# Tuning a nanobody against ribosomal protein bS16

The surface this nanobody covers combines short strands with neighbouring helices, mixing hydrophobic side chains with glutamates and lysines. It belongs to bS16, a protein of the bacterial small ribosomal subunit.

Target sequence: MVKIRLTRVGAKNKPAYRIVAMDSREPRDGKHLEILGFYDPKTDPATIQLKEERILYWLSQGAQPTDTVLSILKRYGVWDKFLAMKKSAKSSA

Starting nanobody: QVQLQESGGGLVQAGGSLRLSCAASGRIGRIYSRGWYRQAPGKERELVATILSRDRIIYADSVRGRFTIARDNAKNTVYLQMNSLNPEDTAVYYCNANVPISPSGLYKYYWGQGTQVTVSS

Every structure and binding outcome here is a computational prediction, with no assay behind it. Residues are numbered sequentially along each chain, without an antibody numbering scheme. Changes are always in the binder, and each variant is compared with the baseline, the best design so far.

## L52S+Y109L

Problem: Would you expect L52S+Y109L to help this binder engage the target?

Solution: No, it should hinder engagement severely. In CDR2, L52 lies against target K81. In CDR3, Y109 touches target I48, L50 and Y76 and hydrogen-bonds to E52. Serine offers less hydrophobic surface, leucine lacks the hydroxyl, and no reliable pose emerges.

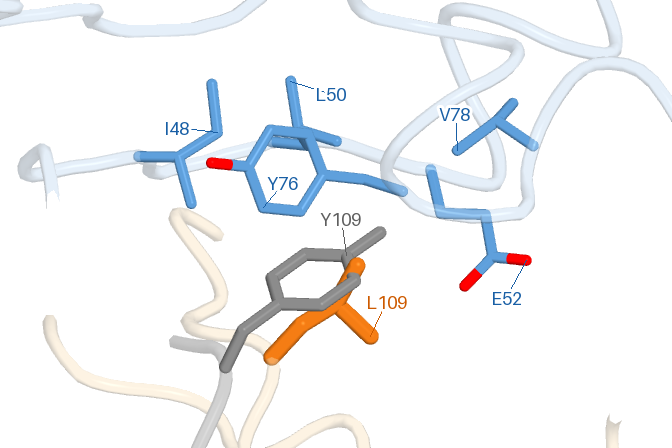
Y109L beside target I48, L50, E52 and Y76, with the old side chain gray, the new one orange and target residues blue. Here and below, any dashes link polar atoms that lie close in one sampled model; some don't hold up in repeat predictions, and the text doesn't count them.

## R56G+I101T

Problem: Is the effect of R56G+I101T on affinity positive, negative, or null?

Solution: Strongly negative, by prediction. CDR2's R56 hydrogen-bonds to the backbone of target A84, and CDR3's I101 rests on target Q49. Glycine removes the first side chain and threonine makes the second polar. Either could explain why the complex becomes uncertain.

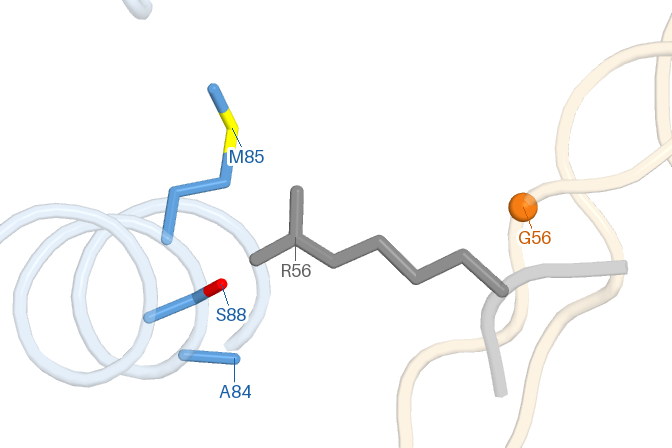
R56G near target A84 and M85.

## I101N+Y109I

Problem: Does I101N+Y109I impair binding?

Solution: Yes, predicted binding is impaired. Asparagine puts a polar amide against target Q49, while isoleucine cannot keep Y109's hydrogen bond to target E52. Without a trustworthy pose, their new contacts are unknown.

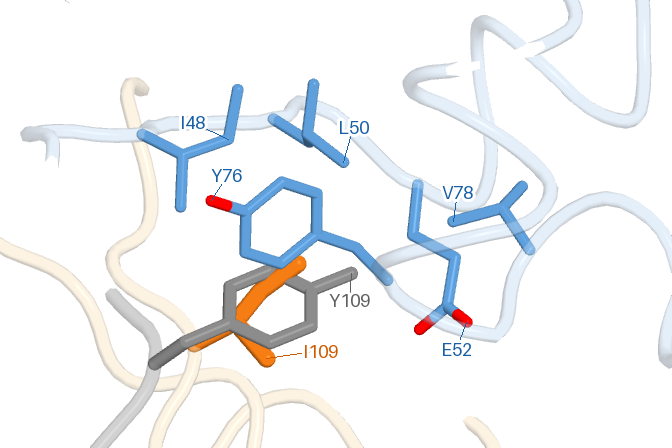
Y109I near target I48, L50, E52 and Y76.

## R56L+I101T

Problem: What is the expected affinity change for R56L+I101T?

Solution: A large decrease, with no convincing placement. Leucine restores bulk compared with glycine, but its side chain cannot bond to the backbone of target A84. Threonine again faces target Q49, so the blame remains unassigned.

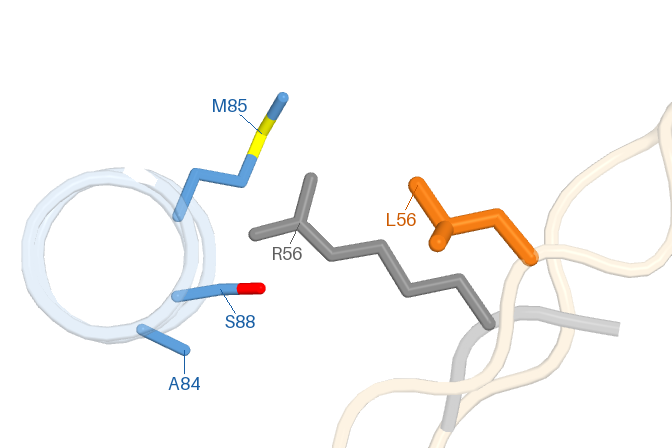
R56L near target A84 and M85.

## Y32E+L106Y+Y109I

Problem: Does the binder bind better with Y32E+L106Y+Y109I?

Solution: No, it is predicted to bind worse. CDR1's Y32 only grazes the target, and glutamate finds no steady partner. At CDR3 position 106, tyrosine keeps target Q49 and K51 but trades L50 for I35 and G37. I109 keeps target L50 and Y76 while losing I48 and the E52 bond.

The pose also shifts. Framework Y37 moves from target Y76 to G77, and framework E44 loses its salt bridge to target R75, whose backbone now bonds to binder R45. The new contacts apparently do not repay the losses.

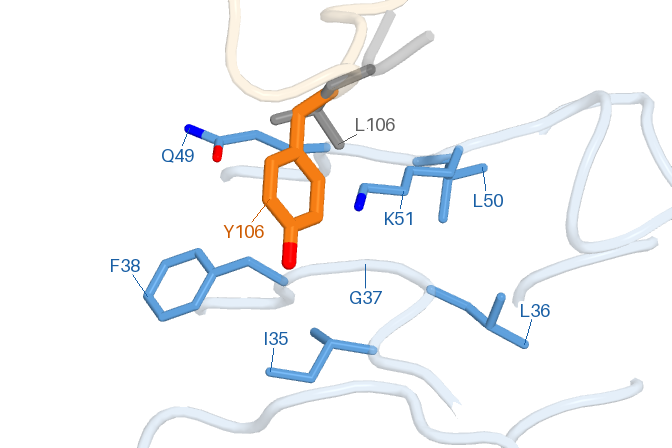
L106Y among target I35, G37, Q49, L50 and K51.

## I58V+P100L

Problem: If we swap in I58V+P100L, does the binder hold on any differently?

Solution: Yes, its modelled hold weakens and its pose becomes unclear. CDR2's I58 covers target D80, K81 and A84, which the shorter valine may fill less well. P100 has no steady contact, but replacing it could loosen CDR3.

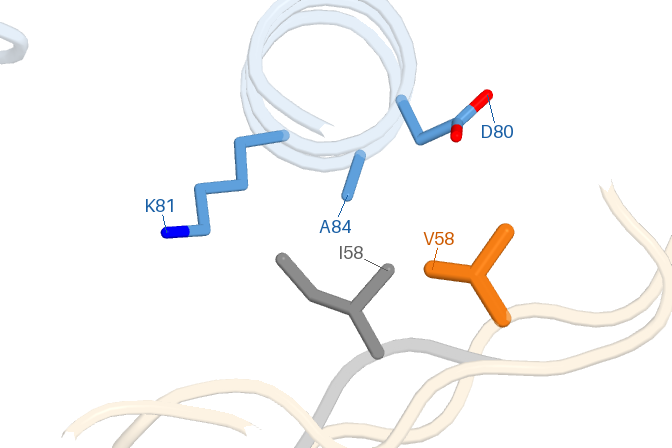
I58V facing target D80, K81 and A84.

## Y32S+K108M

Problem: Would you expect Y32S+K108M to help engagement?

Solution: No, it should hinder it. Serine gives up Y32's faint contacts. CDR3's K108 merely brushes target I48, whereas methionine settles against Q49. Framework Y37 replaces L47 against target G77, and binder E44 gains a bond to target S71. These contacts do not explain the decline.

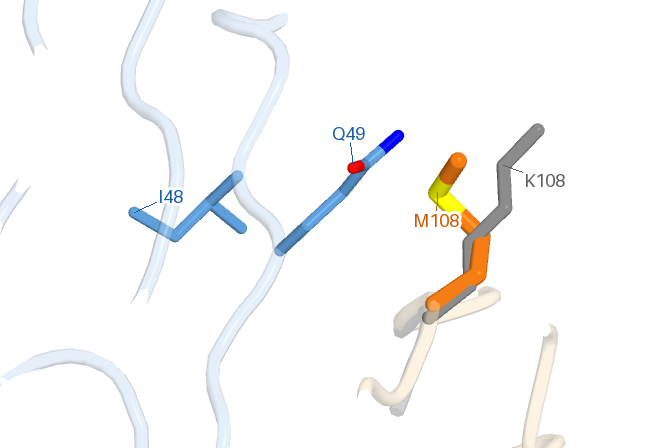
K108M near target I48 and Q49.

## G105A+Y109V

Problem: Is the effect of G105A+Y109V positive, negative, or null?

Solution: The predicted effect is strongly negative, leaving no dependable pose. CDR3's G105 skims target L50, K51 and E52, where an added methyl might crowd the loop. Valine also lacks Y109's reach and its hydroxyl for target E52.

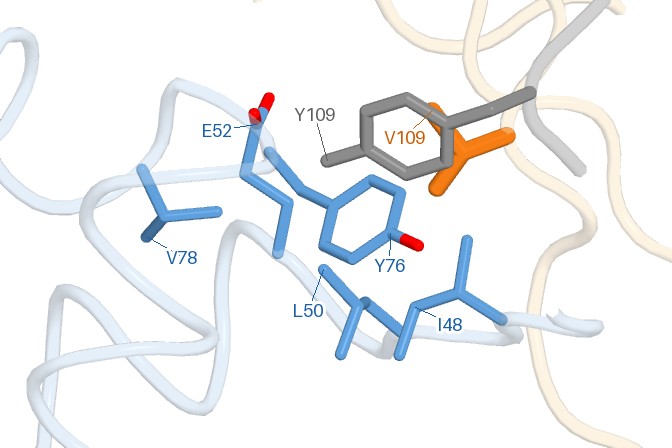
Y109V near target I48, L50, E52 and Y76.

## R56A+Y109I

Problem: Does R56A+Y109I impair binding?

Solution: Yes, heavily, according to the prediction, which cannot settle on a complex. The new side chains can form neither R56's hydrogen bond to target A84 nor Y109's to target E52. Losing both may loosen opposite ends of the interface.

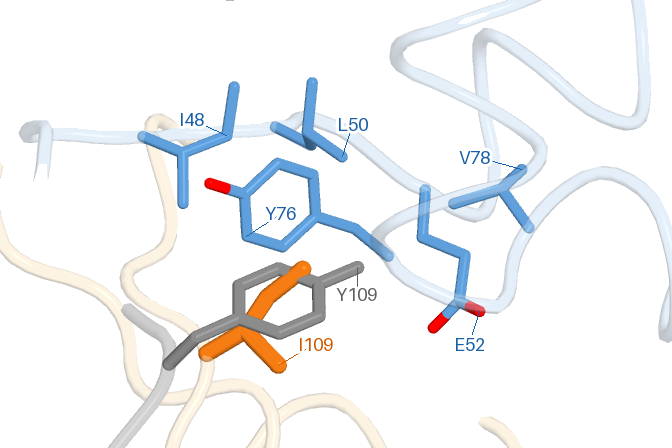
Y109I alongside target I48, L50, E52 and Y76.

## Y32T+L106I+Y107I

Problem: What is the expected affinity change for Y32T+L106I+Y107I?

Solution: A steep decrease, without a credible pose. CDR3's Y107 pairs backbone to backbone with target L50, leans on E52 and hydrogen-bonds to E53. Its neighbour L106 covers target Q49, L50 and K51. Two isoleucines, branched close to the backbone, may disturb this fit, while threonine shrinks the lightly engaged Y32.

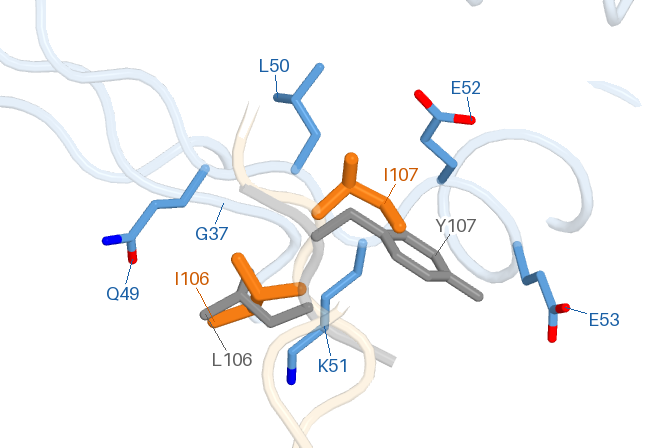
L106I and Y107I along target Q49, L50, K51, E52 and E53.

## L52M+I58L

Problem: Does the binder bind better with L52M+I58L?

Solution: Yes, predicted binding is better, and this becomes the baseline. L58 keeps target K81 and A84 and exchanges D80 for M85, plausibly a better partner for a hydrophobic side chain. M52 makes only light contact with target E52, L56, K81 and M85, where L52 sat against K81.

Elsewhere, binder Y32 now rests on target E53, binder Y37 moves from target Y76 to G77, and binder E44's salt bridge disappears. Neither change can take sole credit.

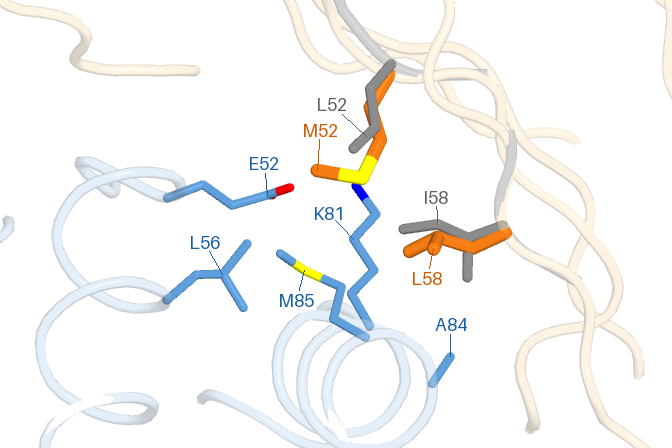
L52M and I58L near target E52, L56, K81, A84 and M85, with the two binders superimposed.

## R56L+Y107F

Problem: If we swap in R56L+Y107F, does the binder hold on any differently?

Solution: Yes, it is predicted to lose much of its hold. R56 now lies against target M85, and Y107 still meets target L50 and E52. Leucine and phenylalanine look compatible with those contacts, so the contacts do not explain why no firm pose appears. The lost positive charge may matter.

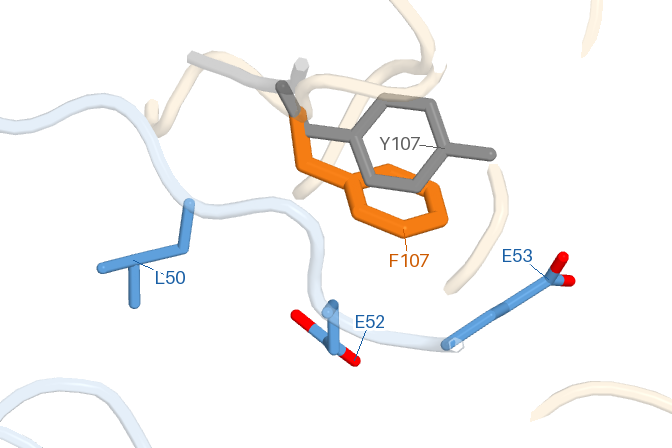
Y107F beside target L50, E52 and E53.

## Y32E+S53K+I101V

Problem: Would you expect Y32E+S53K+I101V to help engagement?

Solution: Yes, it should help, and all three changes enter the baseline. CDR2's S53 has no steady contact, but lysine reaches target E53 to form a salt bridge. E32 gives up tyrosine's packing and hydrogen bond with that same glutamate. V101 stays on target Q49, and binder L106 gains target F38.

The charge pairing is an attractive explanation, though it is not tested alone. Valine also keeps position 101 nonpolar, unlike threonine and asparagine.

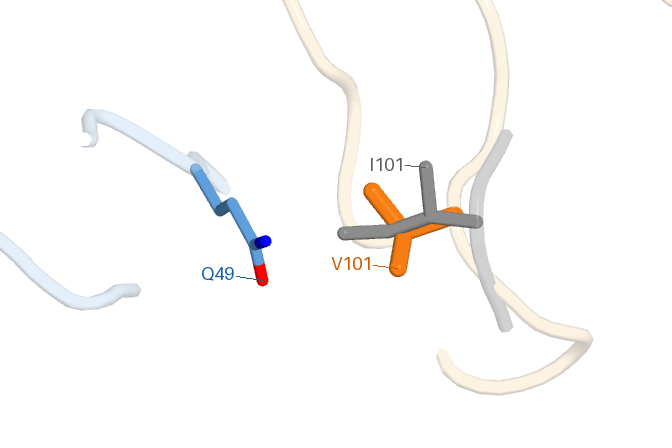
I101V against target Q49.

## N98H+Y109P

Problem: Is the effect of N98H+Y109P positive, negative, or null?

Solution: Positive, by prediction, so both changes join the baseline. In CDR3, N98 and Y109 each hydrogen-bond to target E52. H98 packs against it instead, while P109 keeps target Y76 and trades L50 for I48. Binder E32 now touches target E52 and bonds to its backbone, despite their like charges. Binder M52 and L106 lose target K81 and F38, respectively.

Tyrosine at 109 is therefore dispensable in this setting. Proline may shape the loop in a way that leucine, isoleucine and valine cannot, although those were tried with other partners on an earlier baseline.

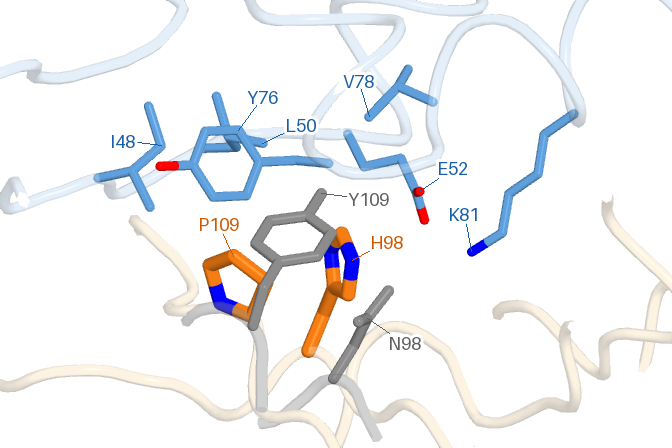
N98H and Y109P near target I48, L50, E52 and Y76.

## R54S+R56L

Problem: Does R54S+R56L impair binding?

Solution: Yes, predicted binding suffers badly and the pose is unresolved. Binder R54 in CDR2 has no steady contact, while R56 rests on target M85. Removing both arginines may weaken attraction to the target's acidic patch or alter the loop.

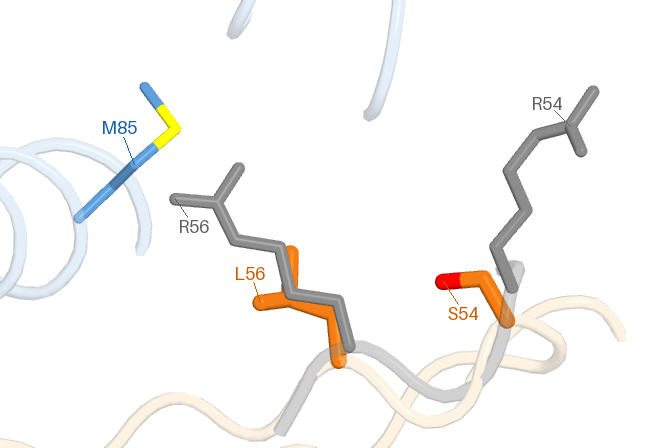
R54S and R56L with target M85.

## R54S+P103G

Problem: What is the expected affinity change for R54S+P103G?

Solution: A large decrease, with no secure placement. Neither binder R54 nor CDR3's P103 touches the target steadily, so direct contacts offer no explanation. Lost charge or a more flexible loop could be responsible.

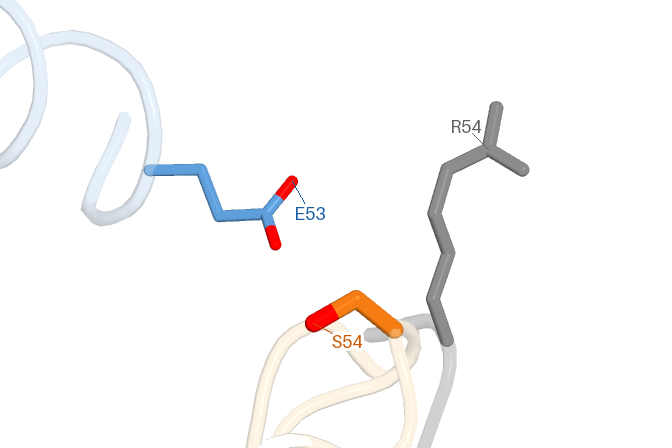
R54S near target E53.

## L58R+G105A+L106M

Problem: Does the binder bind better with L58R+G105A+L106M?

Solution: No, the prediction is far worse and yields no clear pose. Arginine brings positive charge to L58's seat on target K81, A84 and M85, risking repulsion from the lysine. Alanine adds bulk near target K51, and methionine alters L106's fit on target G37, Q49 and K51.

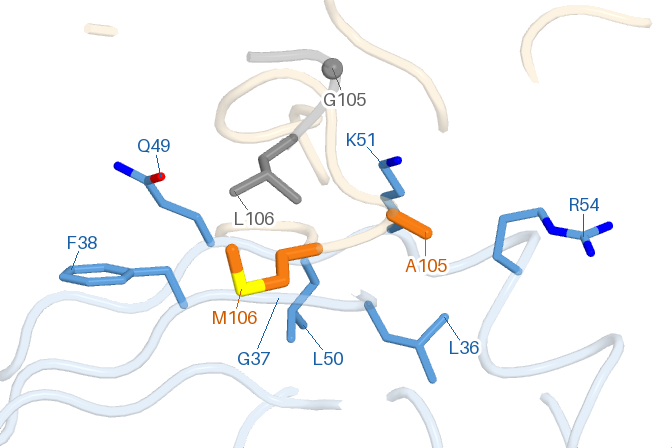
G105A and L106M near target G37, Q49, L50 and K51, with the two binders superimposed.

## E32A+L58D+Y107I

Problem: If we swap in E32A+L58D+Y107I, does the binder hold on any differently?

Solution: Yes, its computed hold drops sharply and its position is uncertain. Alanine cannot reproduce E32's side-chain bonding to the backbone of target E52 and E53. Aspartate puts charge against target A84 and M85, and isoleucine may disturb position 107's backbone pairing with target L50.

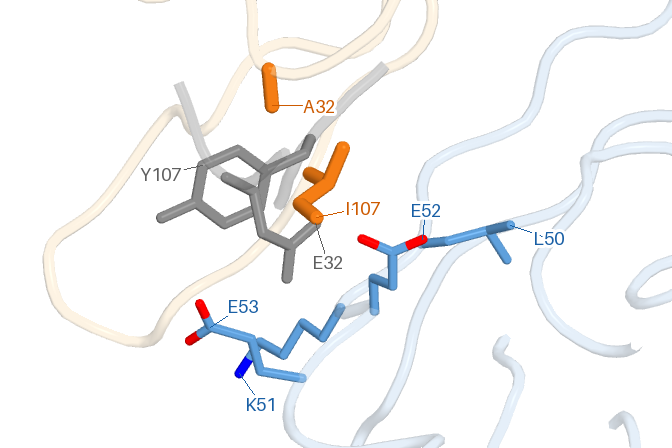
E32A and Y107I near target L50, K51, E52 and E53.

## R30S+P100Q

Problem: Would you expect R30S+P100Q to help engagement?

Solution: No, predicted engagement is about the same, and the baseline stays. Neither CDR1 position 30 nor CDR3 position 100 has a steady contact before or after. Binder K53 loses its packing and salt bridge with target E53, which cautions against treating that pair as essential.

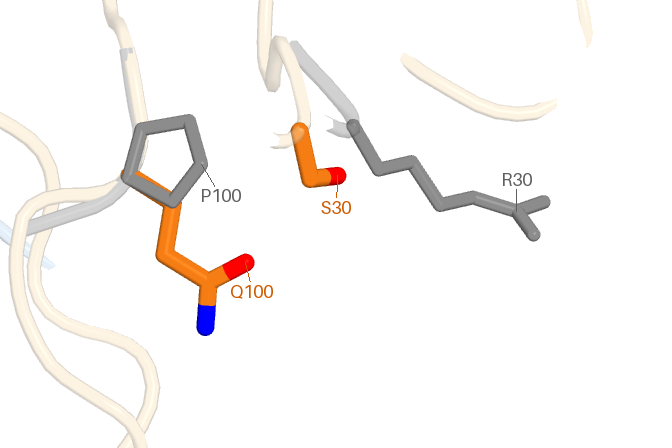
R30S and P100Q, with no target residue close enough to draw.

## The best design

The best design carries Y32E+L52M+S53K+I58L+N98H+I101V+Y109P. It is predicted to bind far better than the starting nanobody, with a confidently modelled interface.

Final sequence: QVQLQESGGGLVQAGGSLRLSCAASGRIGRIESRGWYRQAPGKERELVATIMKRDRILYADSVRGRFTIARDNAKNTVYLQMNSLNPEDTAVYYCNAHVPVSPSGLYKPYWGQGTQVTVSS

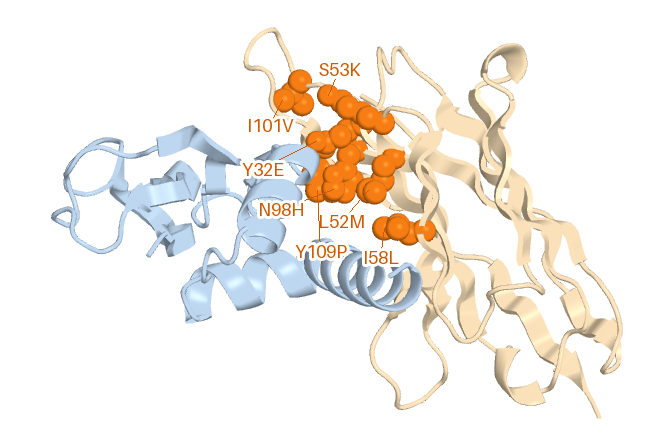
The final complex, with the target pale blue, the binder pale orange and the changed side chains as orange spheres.

## What this target wants

Along the target's I48 to K51 stretch, the predictions favor a closely fitted CDR3: nonpolar V101 on Q49, L106 across G37, Q49 and K51, and Y107 paired with the backbone of L50. Binder P109, introduced with H98, joins framework W111 against target Y76.

Around target E52 and E53, they favor polar partners, namely binder E32, S33, H98 and K53. On the helix bearing target K81, A84 and M85, they favor hydrophobic leucine at binder position 58, with R56 alongside. The framework contributes too: Y37 and R45 bond to the target backbone, L47 covers target D80 and K81, and D61 pairs with target K87.

The predictions argue against charge at binder position 58, polar residues at 101, and leucine, isoleucine or valine at 109. Every variant replacing binder R54, R56, G105, L106 or Y107 also fares worse. Because changes always come in combination, these are cautions about positions and do not establish the effect of any single residue.